# Testing Substitutions in a Minibinder Against the Histidine Kinase TorS

The target is the hybrid sensory histidine kinase TorS from Enterobacteriaceae, possibly a single domain of it.

Target sequence: MIGFSAHVIDETLRQRTSSLFRGIIPKPVPREVLGQLLAHYLQLQVNNDQSLDVSQLNEDAQLMGTEKIHEWLVLFTQHALPLLDEIDIARASQDSEKIKRAAHQLKSSCSSLGMHIASQLCAQLEQQPLSAPLPHEEITRSVAALEAWLHKKDLNAI

Starting minibinder, the first incumbent: SEEEEEEDEDEEERRRRLKYLQFMEGALEEKVKMYRKNLHSPQSRRWYRRFRRDLREVRRELRAL

Co-folded model of the target and the binder:
Amino acid sequence: MIGFSAHVIDETLRQRTSSLFRGIIPKPVPREVLGQLLAHYLQLQVNNDQSLDVSQLNEDAQLMGTEKIHEWLVLFTQHALPLLDEIDIARASQDSEKIKRAAHQLKSSCSSLGMHIASQLCAQLEQQPLSAPLPHEEITRSVAALEAWLHKKDLNAI
Amino acid sequence: SEEEEEEDEDEEERRRRLKYLQFMEGALEEKVKMYRKNLHSPQSRRWYRRFRRDLREVRRELRAL
């Protein structure tokens, strides 16, 4: 273990996660370049299709189109980041009621986008706000998986 | 001041929560509408019932703000 602590390393990972969300959604990056970078970075993570309820997402795409799902994902990440930050602050201050409220909101948002594992973690956090595992990494993984799933749909539609 | 700064953060939190809940209401309303026309399997009926339940919950939370 490094001499200064895992806490410093953990905080760096959180900052990188936040930057990845913002870099993916609002930046004008050529779609092909973004897709290739994400696919390469996520080969260790995206092949875990268990993060997504693909059957639900396929039906959503059939009924609403993939562009609607992408718009939903963009809005989800804009609202989820503040909730995840709120959970971090409230966990450090042991404010169980704030954690419960934020987890409750994330649970429904995740479920609606087919992020069923993230939704289960949010449900656990809602029930055990001071001790349950945090959903941050699973939400990040699920967002990346959904971006990759959307990119794959775009390539097949051409 | 710290009191003014704390009140600004509380109001921004409430505004973010309101914006999020309004988005969720609109998205779930569209989803419910589309699935209602396409209940072709037990699985799609389960999803439809869940989205309706979530929509009721979001509306309840909006009224509580």

Structures and effects alike are computed, not measured: each effect reported below rests on how a structure prediction model scored the interface.

## 1. Y35K

Tyr35 sat on the binder's first helix, where it packed against the target's Glu59 and Leu63 and hydrogen-bonded to Asp60. The substitution exchanged this aromatic residue for a flexible, positively charged one.

The variant was predicted to weaken binding, so Tyr35 stayed. Lys35 formed a salt bridge with the target's Glu59, but the contacts with Leu63 and Asp60 were gone. One new charge pair probably did not make up for losing both the aromatic packing and the hydrogen bond.

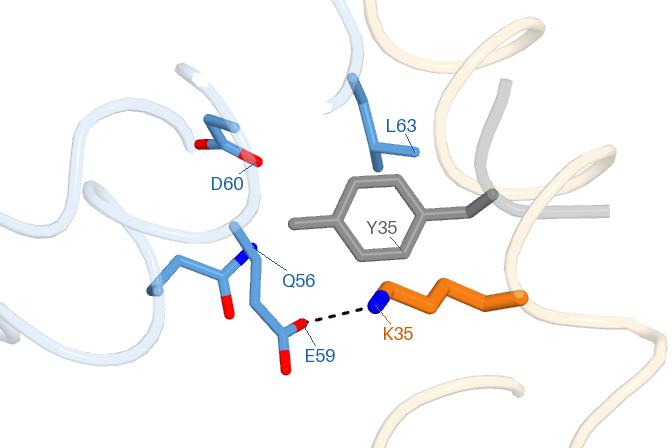
Y35K near the target's Gln56, Glu59, Asp60 and Leu63, with the old side chain in gray, the new one in orange and target residues in blue. Throughout, dashed lines are the polar contacts of just the one model drawn; the text follows the consensus of the predictions, so the two can differ.

## 2. K31F

Lys31, also on helix 1, made a salt bridge with the target's Asp60, packed against Met64 and Trp72, and hydrogen-bonded to the backbone of Ser112. Phenylalanine could offer packing but no charge.

K31F was predicted to destabilize the complex severely, and the incumbent was unchanged. The model could not place this variant reliably, so its contacts cannot be read. A likely reason is that Phe cannot replace the positive charge facing Asp60.

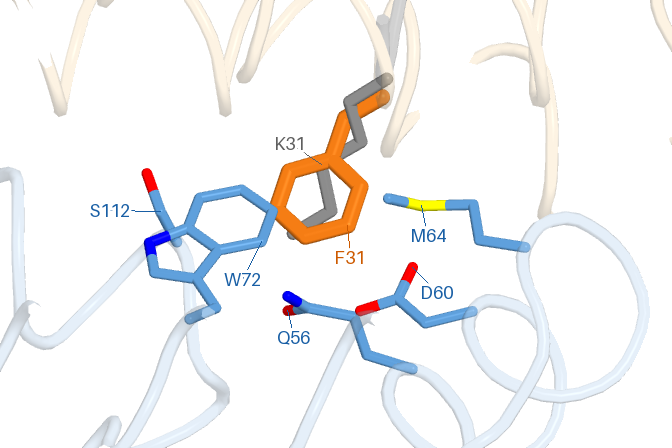
K31F laid onto the earlier design's pose, near the target's Gln56, Asp60, Met64, Trp72 and Ser112.

## 3. E6L and S44T

Two substitutions were made together. Glu6, near the start of helix 1, and Ser44, on helix 2, both lacked a steady contact with the target. E6L replaced a charge with a greasy side chain; S44T added a methyl group and kept the hydroxyl.

Together they were predicted to strengthen binding by a large margin, and both were carried forward in a new incumbent. Thr44 now packed against the target's Glu59, while Leu6 still touched nothing steadily. Elsewhere, the binder's Arg50 gained a hydrogen bond to the backbone of Ser111, and Arg17 lost its packing on Gln105. The contacts do not show how the benefit divides between the two substitutions.

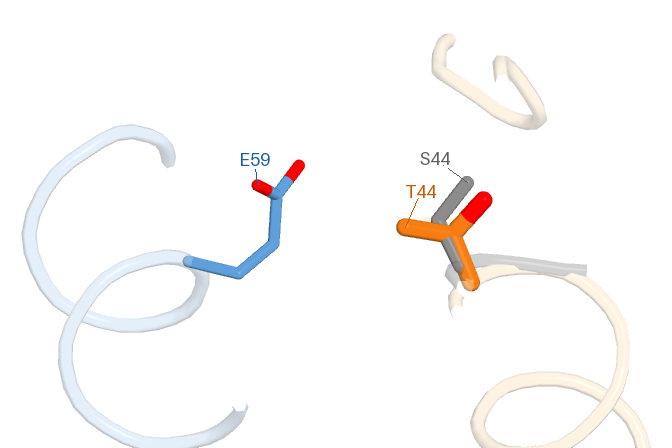
S44T beside the target's Glu59.

## 4. Y20Q and R50Q

Tyr20 on helix 1 packed against the target's His79 and Gln105 and hydrogen-bonded to Ser109 and the backbone of Gln105. Arg50 on helix 2 hydrogen-bonded to Gln56 and Ser111, including the latter's backbone. Both became glutamine, which is polar but uncharged.

The pair was predicted to leave binding about the same, and neither substitution was kept. Gln20 reproduced the contacts of Tyr20, and Gln50 kept a hydrogen bond to Ser111 while losing the one to Gln56. Retained polar contacts may explain the tolerance.

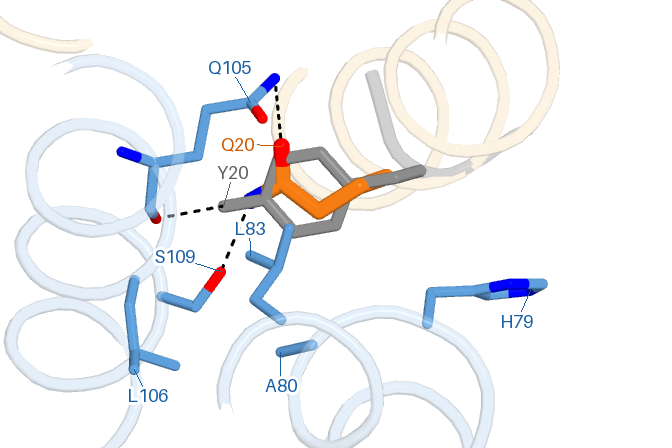
Y20Q near the target's His79, Ala80, Leu83, Gln105, Leu106 and Ser109.

## 5. K31A and E61P

Here Lys31, with its salt bridge to the target's Asp60, became a small, neutral alanine. At the same time Glu61, which hydrogen-bonded to His104 from late in helix 2, became proline, a residue that usually disrupts helices.

The double variant was predicted to diminish binding drastically, and the incumbent held. No reliable placement emerged for either new residue. Loss of the lysine's charge and the proline in a helix are both plausible causes, but this pairing cannot separate them.

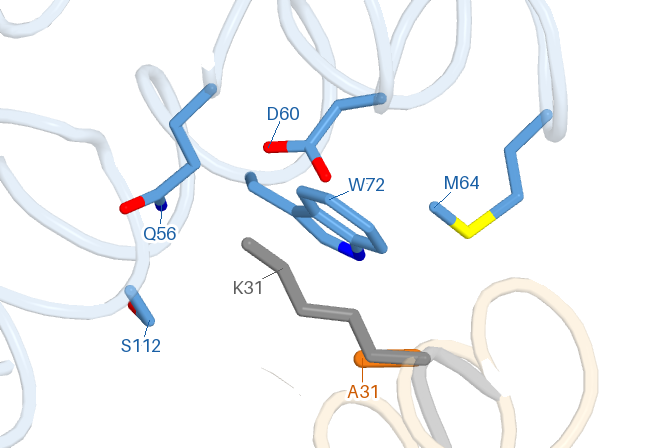
K31A laid onto the earlier design's pose, near the target's Gln56, Asp60, Met64, Trp72 and Ser112.

## 6. D54Q

Asp54, on helix 2, made only slight contact with the target's Ser108 and Ser111. The substitution removed its negative charge and lengthened the side chain.

Predicted binding was essentially unaffected, and Asp54 was retained. Gln54 touched the same two serines just as lightly. Such a marginal contact probably leaves little to gain or lose.

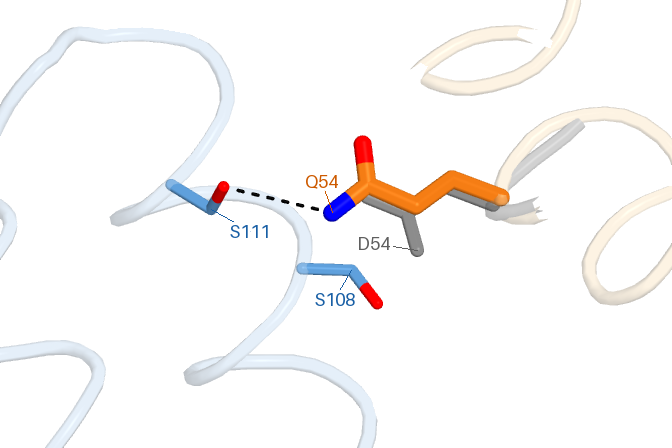
D54Q near the target's Ser108 and Ser111.

## 7. W47Q

Trp47, near the start of helix 2, packed its broad aromatic side chain against the target's Ser55, Gln56 and Glu59. Glutamine is smaller, polar and not aromatic.

A large loss followed: W47Q was predicted to weaken binding greatly and was dropped. Gln47 only grazed the target's Asp53 and Gln56, and the binder's Thr44 no longer packed on Glu59. The missing aromatic bulk is the likely reason.

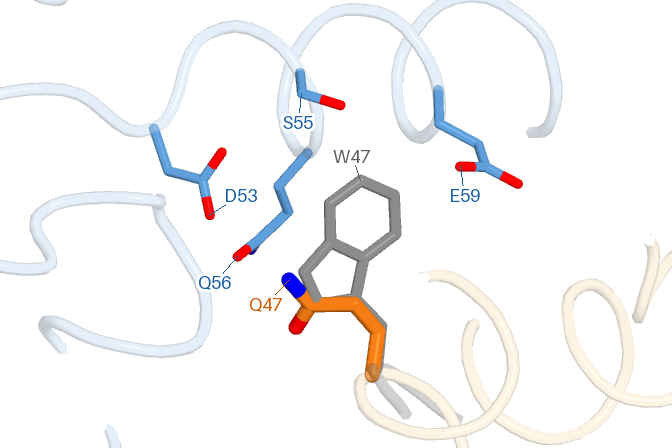
W47Q near the target's Asp53, Ser55, Gln56 and Glu59.

## 8. M34R

Met34, late in helix 1, packed against the target's Leu63 and Met64, both hydrophobic. Arginine brought a longer side chain and a positive charge.

This variant was predicted to destabilize the complex strongly, leaving the incumbent in place. Its pose was too uncertain to yield contacts. Placing a charge against a hydrophobic patch is a plausible cause.

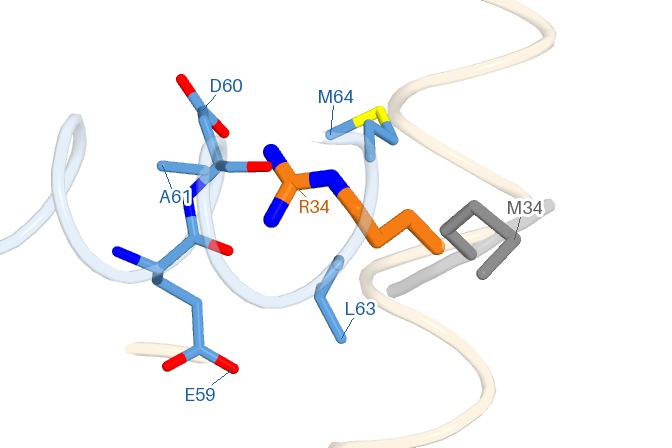
M34R laid onto the earlier design's pose, near the target's Glu59, Asp60, Ala61, Leu63 and Met64.

## 9. R50M

Arg50 was tested again, this time alone. In the incumbent it hydrogen-bonded to the target's Gln56 and to Ser111, backbone included. Methionine is flexible too, but hydrophobic.

R50M was predicted to diminish binding and was not adopted. Met50 packed against the target's His116 instead, and the hydrogen bonds to Gln56 and Ser111 disappeared. Methionine's poor capacity for hydrogen bonding probably explains the loss.

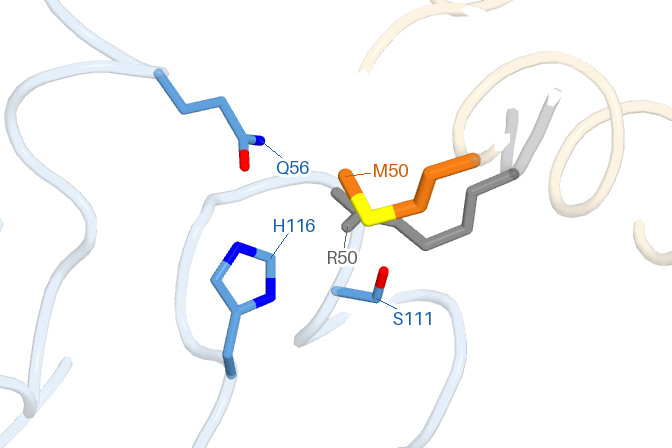
R50M near the target's Gln56, Ser111 and His116.

## 10. E30T

Glu30, midway along the binding face of helix 1, packed against the target's Met64 and formed a salt bridge with Lys68. Threonine is shorter and uncharged.

The model predicted little change in binding, and Glu30 remained. Thr30 packed against the target's Met64 and Trp72 without the salt bridge. That new packing may have offset the lost charge pair.

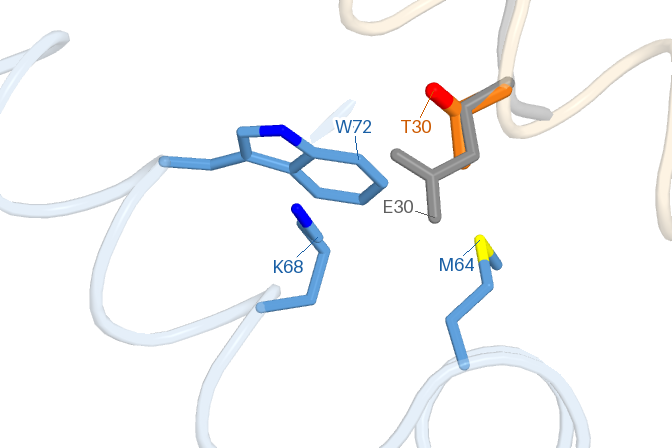
E30T near the target's Met64, Lys68 and Trp72.

## 11. Y20N

Tyr20 came up once more, now as a single substitution. It packed against the target's His79 and Gln105 and hydrogen-bonded to Ser109 and the backbone of Gln105. Asparagine is much smaller, and polar.

Y20N was predicted to boost binding and joined E6L and S44T in the new incumbent. Asn20 packed against the target's His79 and Ala80 and hydrogen-bonded to Gln105 and Ser109. Elsewhere, the binder's Glu13 gained a salt bridge with Arg101, and Arg16 packed on Glu86. A compact polar side chain may suit this spot, though the contacts do not settle the cause.

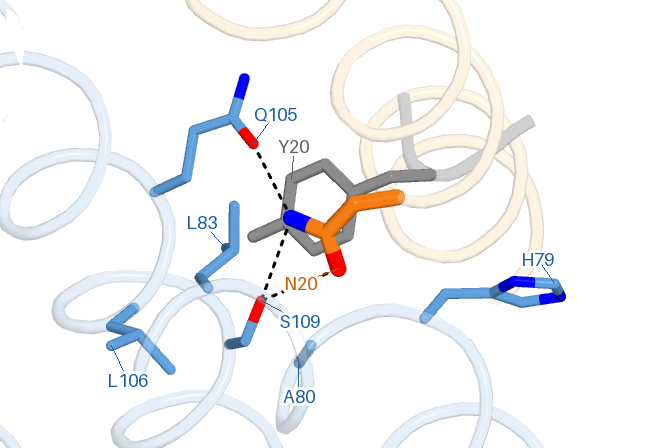
Y20N near the target's His79, Ala80, Leu83, Gln105, Leu106 and Ser109.

## 12. M34A and W47F

Met34 packed against the target's Leu63 and Met64, and Trp47 against Ser55, Gln56 and Glu59. M34A shortened the first side chain; W47F shrank the second but kept it aromatic.

The pair was predicted to leave binding nearly level, so neither replaced the incumbent's residue. Ala34 still touched the target's Met64, and Phe47 held Ser55 and Gln56. Both new residues remained nonpolar, which may be why the smaller sizes were tolerated.

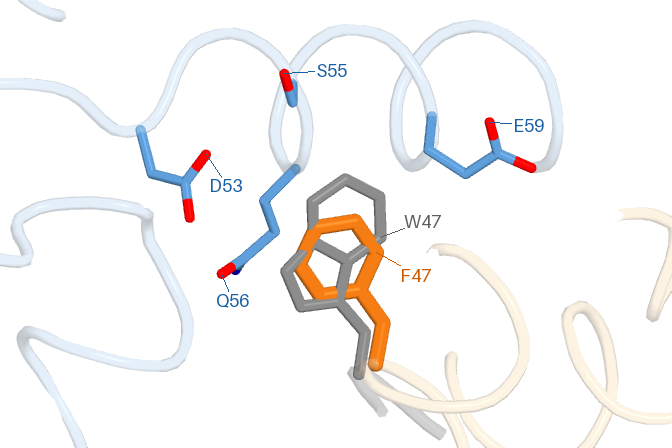
W47F near the target's Asp53, Ser55, Gln56 and Glu59.

## 13. N20H and M34Q

Asn20, now part of the incumbent, touched the target's His79 and Ala80 and hydrogen-bonded to Gln105 and Ser109. It became histidine, while Met34, beside Leu63 and Met64, became the polar but neutral glutamine.

Binding was predicted to hold steady, and the incumbent stayed. His20 packed on the target's His79, Leu83 and Gln105 and kept the hydrogen bond to Ser109; Gln34 still packed on Leu63 and Met64. Largely preserved contacts fit the small effect.

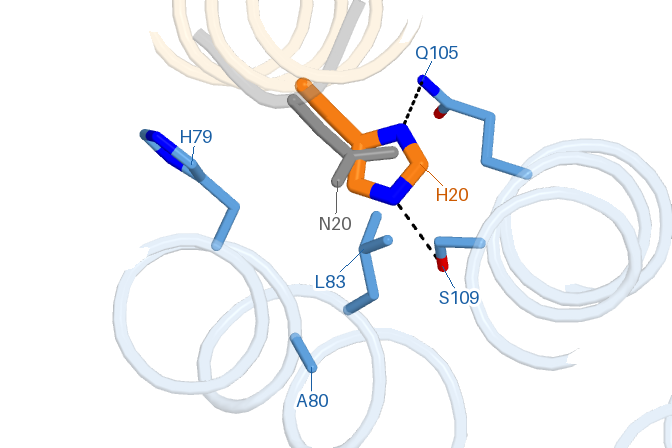
N20H near the target's His79, Ala80, Leu83, Gln105 and Ser109.

## 14. E13K and E57K

Glu13 on helix 1 formed salt bridges with the target's Lys98 and Arg101, despite lying near the like-charged Glu86. Glu57 on helix 2 hydrogen-bonded to His104. Both charges were reversed.

The double variant was predicted to weaken binding, and neither lysine was kept. Lys13 only skimmed the target's Glu86, Lys57 found no steady partner, and the binder's Arg16 lost its packing on Glu86. Losing negative charge near Lys98 and Arg101 may have contributed, but the two substitutions were not separated.

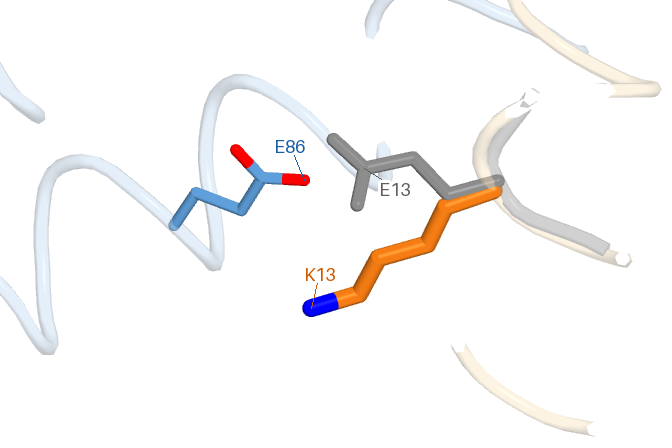
E13K near the target's Glu86, with the old binder laid onto the new pose.

## 15. K19G

Lys19 on helix 1 packed against the target's His79. Glycine removed the whole side chain, a change that can also loosen a helix.

No real change in binding was predicted, and Lys19 stayed. Gly19 kept only a trace of contact with the target's His79, suggesting that the lysine's packing there contributed little.

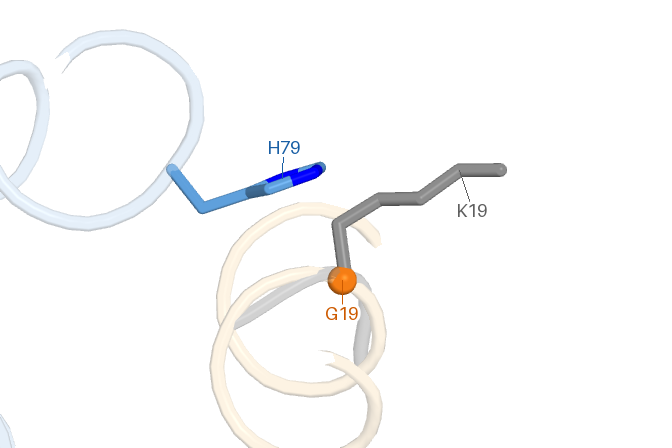
K19G beside the target's His79.

## 16. A27L

Ala27, in the middle of helix 1, packed against the target's Trp72. Leucine offered a larger hydrophobic surface.

The predicted effect on binding was negligible, and Ala27 was retained. Leu27 packed on the target's Ser112 as well as Trp72, while the binder's Glu57 lost its hydrogen bond to His104. Why the extra packing brought no benefit is not clear from the contacts.

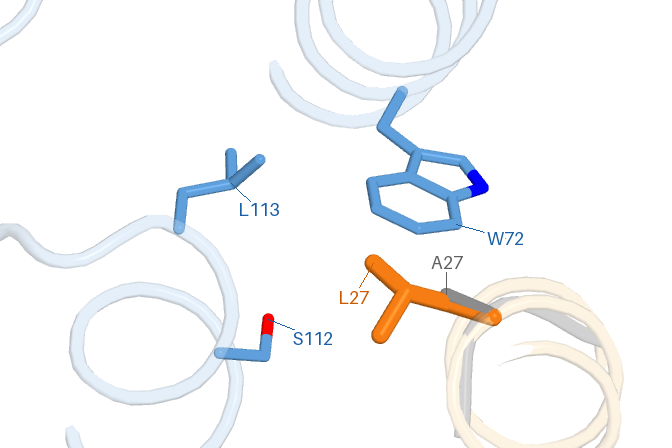
A27L near the target's Trp72, Ser112 and Leu113.

## 17. R50K

Arg50 hydrogen-bonded to the target's Gln56 and Ser111. Lysine preserved the positive charge in a different side chain.

R50K was predicted to keep binding about where it was, so Arg50 remained. Lys50 held the hydrogen bond to the target's Ser111 but not the one to Gln56. Staying polar was probably enough here.

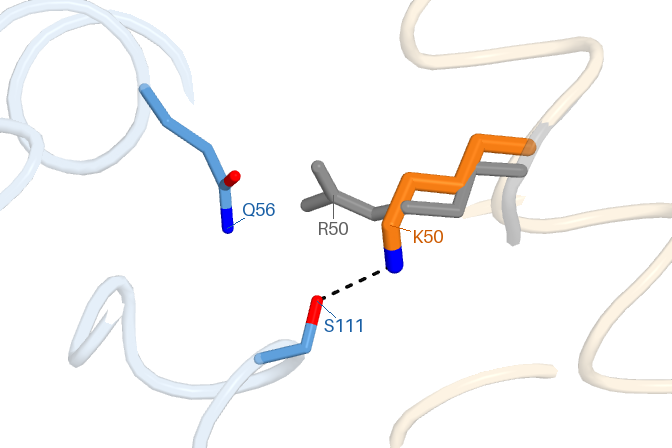
R50K near the target's Gln56 and Ser111.

## 18. W47F

This variant made W47F alone, with Met34 intact. Trp47 packed against the target's Ser55, Gln56 and Glu59.

Once again binding was predicted to be much the same, and Trp47 kept its place. Phe47 packed on the target's Ser55 and Gln56, while the binder's Thr44 exchanged its packing on Glu59 for a hydrogen bond. An aromatic ring, even a smaller one, appears to serve this position.

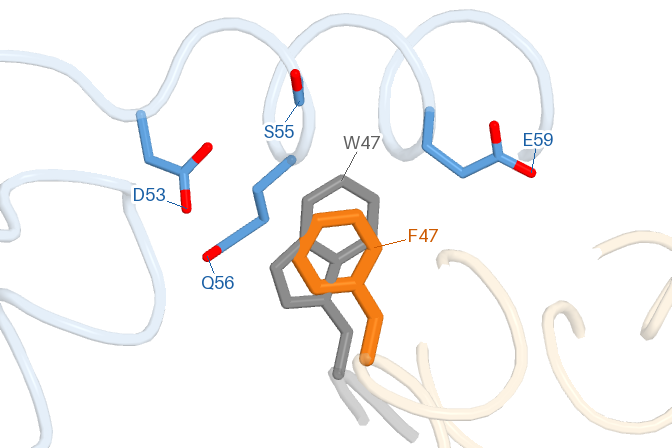
W47F alone, near the target's Asp53, Ser55, Gln56 and Glu59.

## 19. R50Q

The last substitution replaced Arg50, with its hydrogen bonds to the target's Gln56 and Ser111, by neutral glutamine, this time without a partner change.

It was predicted neither to strengthen nor to weaken binding appreciably, and the incumbent stood. Gln50 made only light contact with the target's Ser111. A positive charge therefore seems unnecessary at this position.

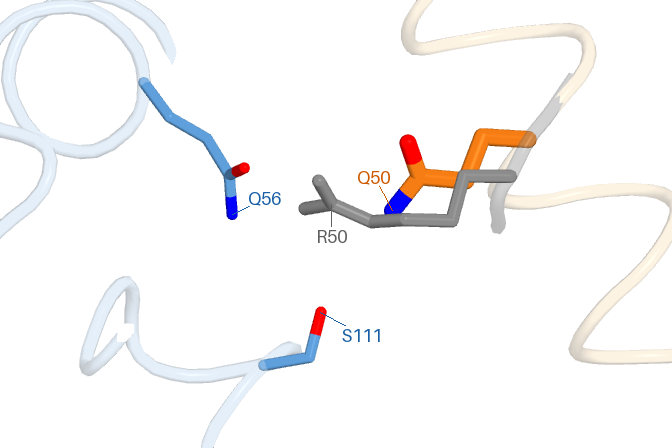
R50Q near the target's Gln56 and Ser111.

## The final design and what this target wants

The final incumbent carried E6L, S44T and Y20N, and was predicted to bind far more strongly than the starting design.

Final sequence: SEEEELEDEDEEERRRRLKNLQFMEGALEEKVKMYRKNLHSPQTRRWYRRFRRDLREVRRELRAL

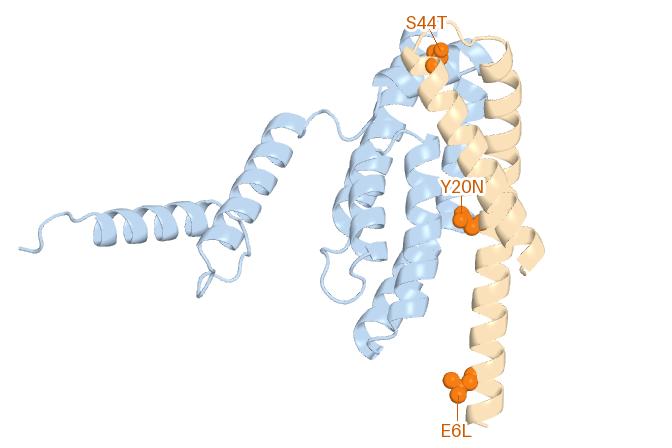
The whole final complex, with the target in pale blue, the binder in pale orange and the side chains that differ from the start as orange spheres.

The predictions favor a binder whose first helix keeps Lys31 facing the target's Asp60. Phe failed there, and Ala failed too, although alongside a proline. Tyr35 is worth keeping beside Glu59, Asp60 and Leu63, since lysine, the only alternative tried, was predicted to be worse.

On helix 2, position 47 calls for an aromatic residue against Ser55 and Gln56: Trp and Phe scored alike, whereas Gln was very costly. Position 50 favors a polar side chain near Ser111. Arg, Lys and Gln were about equal, and hydrophobic Met was worse.

Position 34, beside the target's Leu63 and Met64, should avoid arginine. Ala and Gln appeared tolerable, though each was tested only with a second substitution. Position 20 favors a polar residue near His79 and Ser109, with Asn the best supported. Negative charge at position 13 suits nearby Lys98 and Arg101, but that lesson is tentative because E13K came with E57K. The gain from E6L and S44T likewise belongs to the pair.

Positions 19, 27, 30 and 54 tolerated the single changes tried, so they offer room for other design needs. A new contact alone was no guarantee of a better prediction; what mattered more was keeping the charge, aromatic and polar partners that the target's surface already matched.